# Side-chain changes in a minibinder against a Thiotrichaceae DUF3368 protein

The site on this target, a DUF3368 domain-containing protein from Thiotrichaceae, posed a problem of mixed chemistry. Its largely helical surface placed aliphatic side chains among threonine hydroxyls and charges of both signs. A binder had to cover the nonpolar groups without leaving the polar ones stripped of water and unpaired.

Target sequence: MSLLIVADTGPLVILAKLNHLPLLRQLYTEIRIPETVLIEATTLAYRQDAKRIVGFAAQYAQVMPDIAEDDPDYLDYGLDAGETQAISWAKRANCPVLLDERRGRAVAKQEHLAVLGTVGLLLKAKQAGLIPEISSLLDNMLAHDYRLAPALIQQAKVLAGENQAI

Starting sequence of the 64-residue helical minibinder: MSKEEIEEFVEEYSEKVKPGSPYYALRQLIEFAKEALKEGKSVKEIKLLARLIKKKYDRIQKAQ

All structures and binding outcomes described here came from a structure prediction model, and none was measured. Each candidate was made from, and compared with, the best design up to that point, called the reference. Target residues are identified as such, and all others belong to the binder.

## 1. Leu49 to His

Changing Leu49 to His in helix 3 was predicted to be very harmful. The leucine had rested against target Val54, whereas the histidine candidate could not be placed reliably on the target. A polar imidazole was plausibly a poor partner for the nonpolar valine, and the starting design remained the reference.

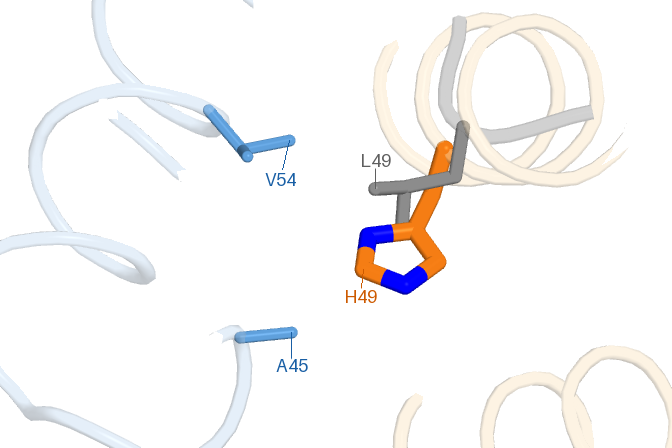
Leu49 to His, with the old side chain in gray, the new one in orange, and target Ala45 and Val54 in blue. In every panel, a dashed line is a polar contact in that particular model; the text counts only contacts that most of the models share.

## 2. Gly20 to Asn

The loop change Gly20 to Asn made the candidate less likely to bind, by the model, and was dropped. Neither residue had a lasting contact with the target, so the contacts did not explain the result. Glycine may have allowed a loop conformation that suited asparagine less well.

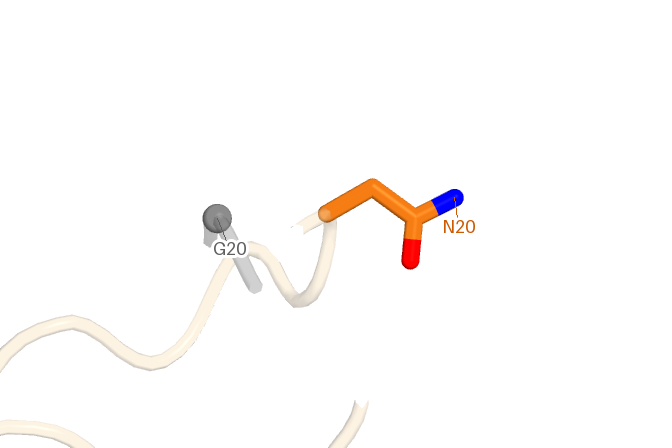
Gly20 to Asn, with the old binder superimposed on the new pose and no target residue near enough to draw.

## 3. Phe32 to Trp

Phe32 to Trp, in helix 2, was predicted to be harmless but brought no advantage. The phenylalanine had lain against target Arg47, Ala50, Lys51 and Val54, and the indole kept all of these except Arg47. Elsewhere, Arg59 settled against target Thr36, while Glu39 lost its salt bridge to target Lys51, and Lys55 and Lys56 lost their packing against target Asp66 and Ile39, respectively. The site apparently had room for the larger ring, but the change was not kept.

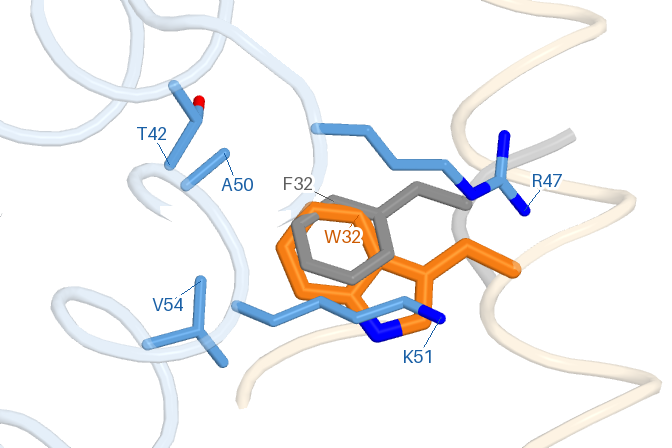
Phe32 to Trp, with target Thr42, Arg47, Ala50, Lys51 and Val54.

## 4. Leu52 to Ala

With Leu52 to Ala in helix 3, the candidate was far less likely to bind, by the model. The leucine had covered target Leu38 and Ile39, and no dependable binding arrangement emerged without it. A methyl group was probably too short to shield this hydrophobic patch from water. Leu52 was retained.

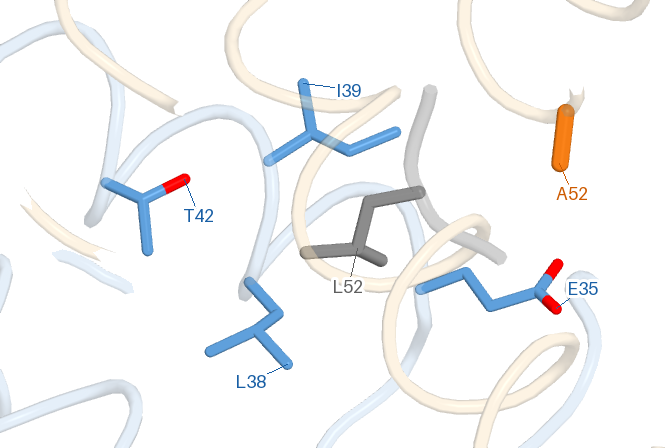
Leu52 to Ala, with the candidate superimposed on the reference pose beside target Glu35, Leu38, Ile39 and Thr42.

## 5. Leu29 to Lys

Leu29 to Lys, in helix 2, was predicted to be helpful. Where the leucine had simply leaned on target Thr43, the lysine formed hydrogen bonds to target Thr42 and Thr43. A flexible chain ending in a hydrogen-bond donor probably matched these hydroxyls better than a hydrocarbon did.

Other contacts shifted as well. Gln28 gained a hydrogen bond to the backbone of target Thr42, Glu31 formed a salt bridge with target Arg47, and Arg59 packed against target Thr36. In exchange, Phe32 lost its packing with target Val54, Glu39 its salt bridge with target Lys51, and Lys56 its packing with target Ile39. This candidate became the reference.

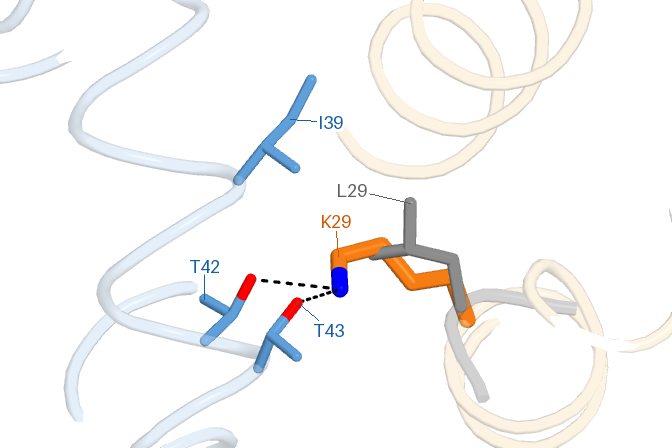
Leu29 to Lys, with target Ile39, Thr42 and Thr43.

## 6. Lys29 to Glu, Phe32 to Tyr, Lys44 to Ile and Lys56 to His

Together, Lys29 to Glu, Phe32 to Tyr, Lys44 to Ile and Lys56 to His were predicted to be harmful. Glu29 still touched target Thr43 but lacked the lysine's hydrogen bonds. Tyr32 stayed against target Arg47 and Ala50 while exchanging target Lys51 for Thr42. In helix 3, Ile44 and His56 made closer contact with target Ala58 and Ile39, respectively, which the lysines had only grazed.

Losing the donor at position 29 was a plausible cause, although the simultaneous changes could not be separated. None was carried forward.

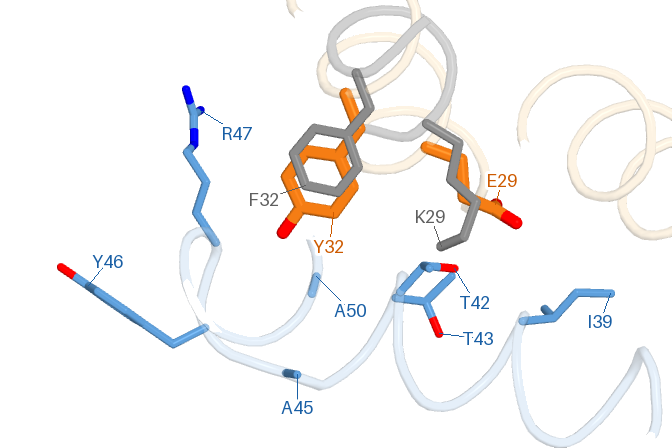
Phe32 to Tyr and Lys29 to Glu, with target Ile39, Thr42, Thr43, Ala45, Tyr46, Arg47 and Ala50.

## 7. Gln28 to Phe

By the model, changing Gln28 to Phe in helix 2 left the candidate less likely to bind. The glutamine had hydrogen-bonded to the backbone of target Thr42, whereas the phenylalanine lay against target Tyr46 in a loop. The aromatic contact seemingly did not make up for an amide able to pair with the main chain, and Gln28 stayed.

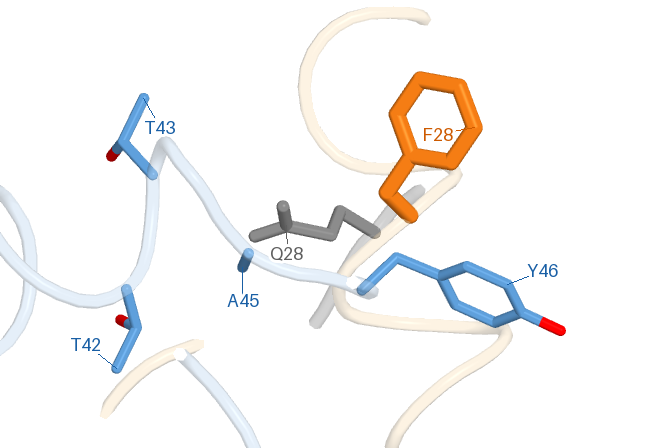
Gln28 to Phe, with target Thr42, Thr43, Ala45 and Tyr46.

## 8. Leu49 to Tyr

Leu49 to Tyr was predicted to be harmless, with no gain over the reference. Like the leucine, the tyrosine sat against target Val54. Leu48 also reached that valine, Glu45 moved from it to target Gly55, and Gln28 lost its hydrogen bond to the backbone of target Thr42. The tyrosine ring may have offered more nonpolar surface than the histidine of candidate 1. The change was not adopted.

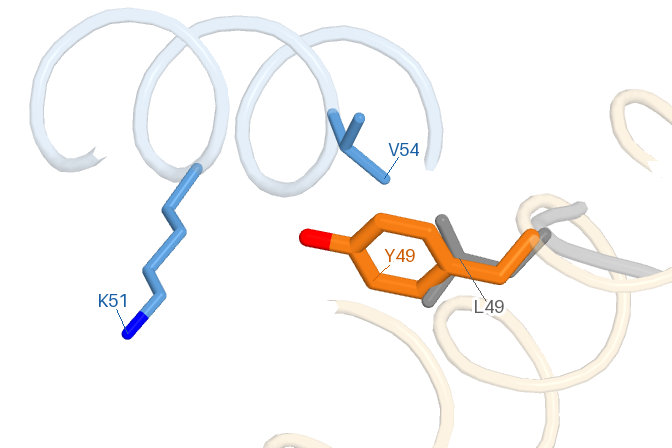
Leu49 to Tyr, with target Lys51 and Val54.

## 9. Lys47 to Gln

After Lys47 to Gln in helix 3, the candidate was about as likely to bind as the reference, by the model. Neither side chain engaged the target consistently, which suggested that this charge mattered little to the interface. The reference was unchanged.

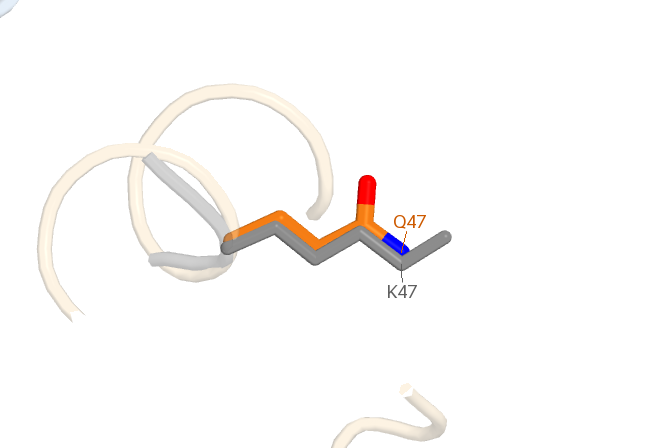
Lys47 to Gln, with no target residue close enough to show.

## 10. Glu31 to Lys, Phe32 to Leu, Glu35 to Asp and Arg51 to Leu

The combination of Glu31 to Lys, Phe32 to Leu, Glu35 to Asp and Arg51 to Leu was predicted to be helpful. In helix 2, Lys31 lay against target Arg47, putting like charges close together where there had been a salt bridge. Leu32 kept the phenylalanine's contacts with target Ala50 and Lys51 but not with Arg47. Binder Glu35 had paired with target Arg47 and Lys51, whereas the shorter Asp35 packed and paired with the lysine alone. In helix 3, Arg51 had formed a salt bridge with target Glu35 and a hydrogen bond to the backbone of target Val63, while Leu51 only brushed the glutamate.

Elsewhere, Gln28 and Lys29 gained hydrogen bonds to the backbone of target Ala45 and Ile39, respectively, and Glu39 regained its salt bridge with target Lys51. Leu52 and Lys55 lost their packing against target Ile39, and Lys55 no longer paired with target Asp66.

The added backbone bonds and the acidic pair at target Lys51 may have outweighed the losses, but no single change could be credited. All four were carried into the new reference.

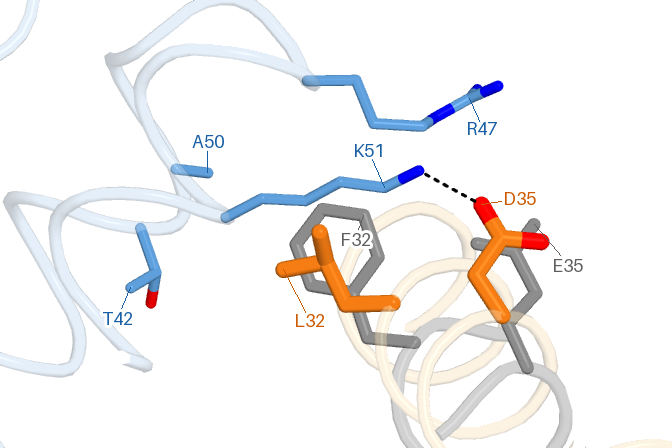
Phe32 to Leu and Glu35 to Asp, with target Thr42, Arg47, Ala50 and Lys51.

## 11. Gln61 to Lys

Gln61 to Lys, near the end of helix 3, was predicted to be harmless. The position had no persistent target contact before or after, so the added charge presumably faced solvent. Offering no benefit, the change was set aside.

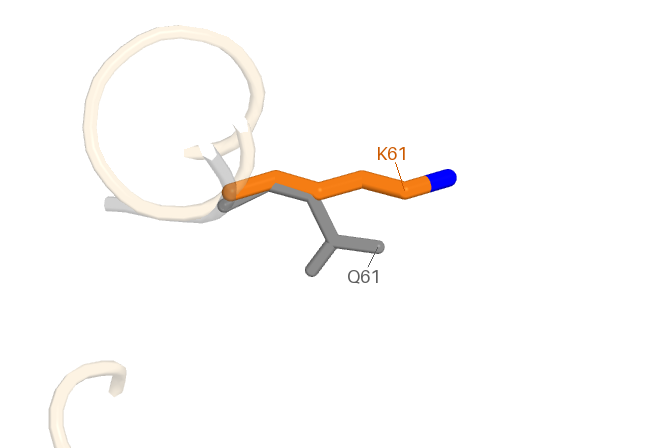
Gln61 to Lys, with no target residue near enough to appear.

## 12. Leu49 to Tyr

Applied to the reference from candidate 10, Leu49 to Tyr was predicted to be harmful. The tyrosine again took over the leucine's contact with target Val54, which Leu48 gained and Glu45 lost, and Leu52 recovered its packing against target Ile39. These contacts did not explain the difference from candidate 8. Tolerance of the larger ring appeared to depend on the surrounding sequence, and Leu49 was kept.

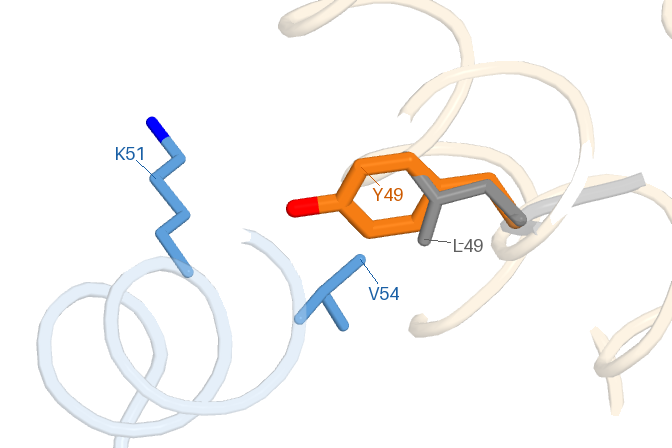
Leu49 to Tyr, shown beside target Lys51 and Val54.

## 13. Asp35 to Asn, Glu39 to Ala, Lys44 to Arg and Glu45 to Gln

A candidate carrying Asp35 to Asn, Glu39 to Ala, Lys44 to Arg and Glu45 to Gln was much less likely to bind, by the model. In the reference, Asp35 and Glu39 had formed salt bridges with target Lys51. Lys44 had lain against target Ala58 and bonded to its backbone, and Glu45 had contacted target Val54 and Ala58.

The candidate's placement was too uncertain for new contacts to be assigned. Neutralizing the partners of target Lys51 was a reasonable explanation, though the helix 3 changes could also have contributed. The set was discarded.

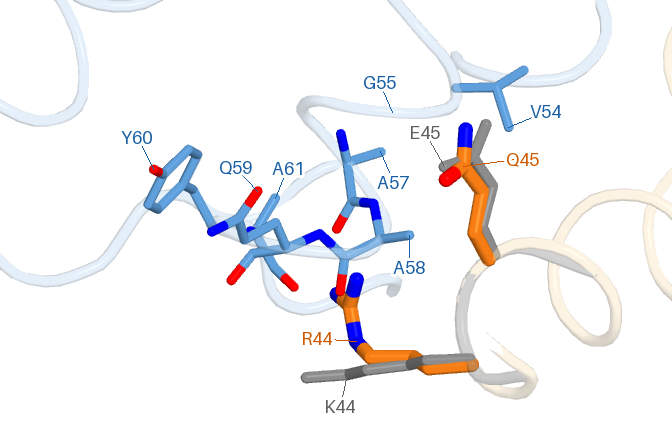
Glu45 to Gln and Lys44 to Arg, with the candidate superimposed on the reference pose near target residues including Val54, Gly55, Ala58 and Gln59.

## 14. Lys55 to Gly

Lys55 to Gly, in helix 3, was predicted to be harmful. The lysine had packed against target Glu35 and formed a salt bridge with it, while the glycine scarcely reached target Glu35 or Ile39. Arg59 picked up contacts with both, including a salt bridge to the glutamate, but Lys31 and Leu48 lost their packing against target Arg47 and Val63, respectively. The substitute ion pair apparently did not suffice, and glycine may also have loosened the helix. Lys55 remained.

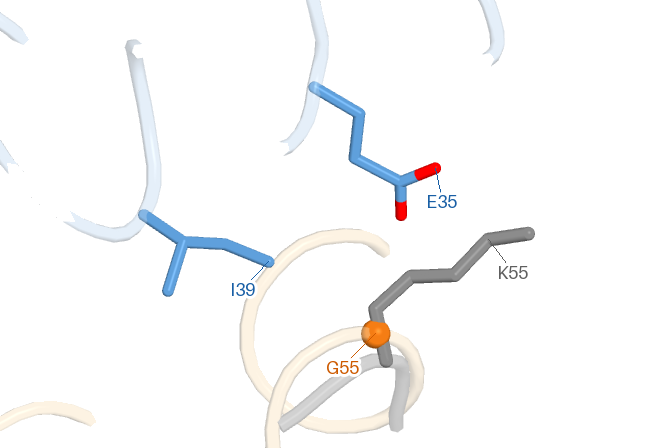
Lys55 to Gly, with target Glu35 and Ile39.

## 15. Lys44 to Phe

Changing Lys44 to Phe made binding far less likely, by the model. The lysine had offered target Ala58 both an aliphatic chain for packing and a donor for its backbone. With phenylalanine, the model found no trustworthy arrangement of the complex. A rigid ring without a donor was probably unsuited to that dual role, and the reference stood.

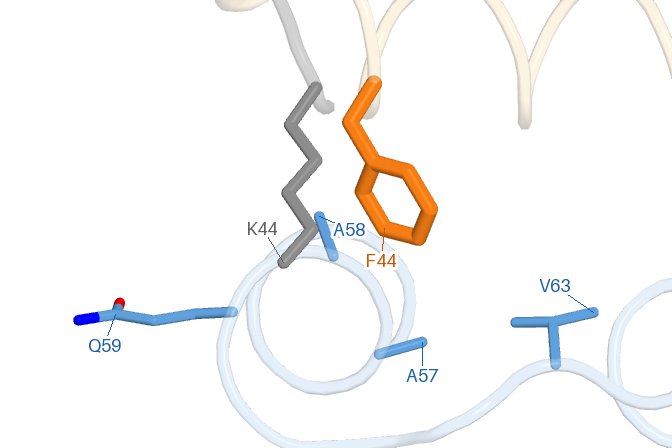
Lys44 to Phe, with target Ala57, Ala58, Gln59 and Val63.

## 16. Leu32 to Trp, Asp35 to Gly, Lys55 to Tyr and Lys56 to Leu

Leu32 to Trp, Asp35 to Gly, Lys55 to Tyr and Lys56 to Leu were jointly predicted to be very harmful. Trp32 added target Val54 to the leucine's contacts with target Ala50 and Lys51, while Gly35 lost the salt bridge to that lysine. Tyr55 gave up the salt bridge with target Glu35 for a hydrogen bond to target Thr36 and packing against target Ile39. Leu56 touched that isoleucine, as Lys56 had.

Leu48 and Leu52 also gained nonpolar contacts, but Gln28 and Lys29 lost their hydrogen bonds to the target backbone. Extra packing seemed a poor exchange for these polar interactions, although no individual change was isolated. None was retained.

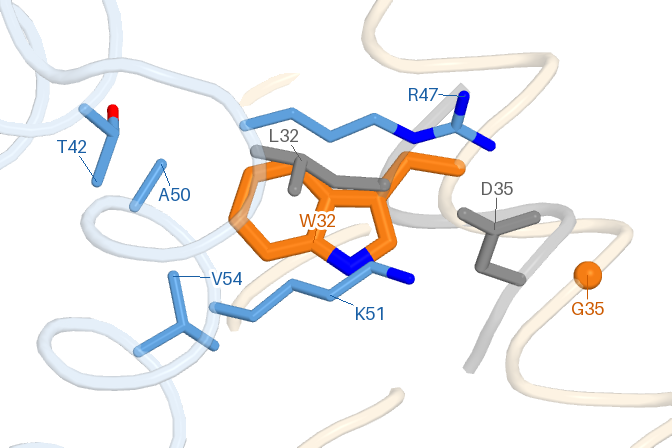
Leu32 to Trp and Asp35 to Gly, with target Thr42, Arg47, Ala50, Lys51 and Val54.

## 17. Glu8 to Ala

Glu8 to Ala, in helix 1, was predicted to be neither helpful nor harmful. Neither residue held a contact with the target, consistent with an interface built from helices 2 and 3. The reference was left as it was.

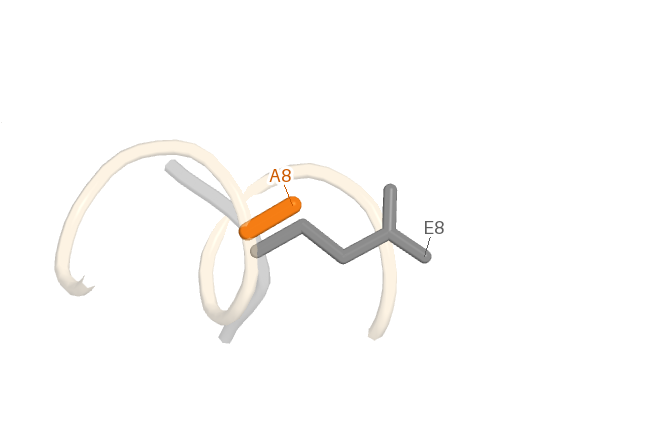
Glu8 to Ala, with no target residue close enough to draw.

## The resulting design and the preferences of the site

The best design overall was candidate 10, which carried Leu29 to Lys, Glu31 to Lys, Phe32 to Leu, Glu35 to Asp and Arg51 to Leu. By the model, it was far more likely to bind than the starting design, and its interface was predicted with confidence.

Final sequence: MSKEEIEEFVEEYSEKVKPGSPYYALRQKIKLAKDALKEGKSVKEIKLLALLIKKKYDRIQKAQ

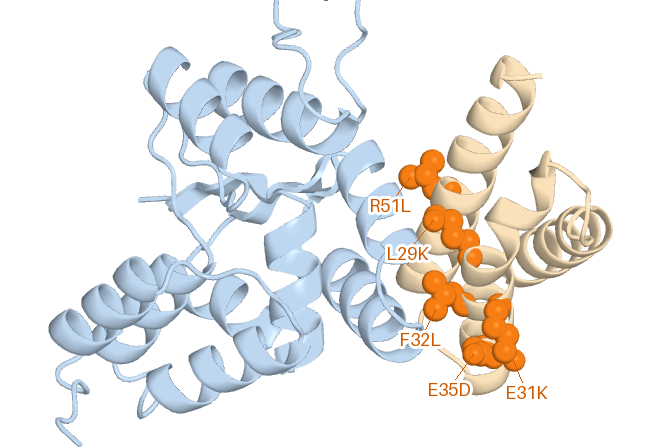
The whole final complex, with the target in pale blue, the binder in pale orange, and side chains that differ from the start as orange spheres.

The predictions favored an aliphatic center on helix 3, with Leu49 against target Val54 and Leu52 against target Leu38. Leu48 extended this patch over target Leu38, Ala57, Ala58 and Val63, although it was never varied. Long basic side chains flanked the center: Lys44 at the backbone of target Ala58, Lys55 at target Glu35, and the untested Arg59 at target Thr36 and Asp66.

On helix 2, the predictions favored hydrogen-bond donors at positions 28 and 29, facing target Thr42, Thr43 and the nearby backbone. Acidic residues at 35 and 39 also appeared to suit target Lys51, though that evidence came only from grouped changes. Position 32 accommodated leucine or an aromatic ring over target Ala50 and Lys51, and the changes at 8, 47 and 61 made little difference.

The predictions argued against shortening Leu52 or Lys55, placing phenylalanine at 28 or 44, and replacing loop Gly20 with asparagine. At 49, histidine was strongly disfavored and tyrosine was at best neutral. Overall, they favored keeping leucines on the target's nonpolar patch and meeting the polar groups around it with hydrogen bonds and ion pairs, in preference to more hydrophobic bulk.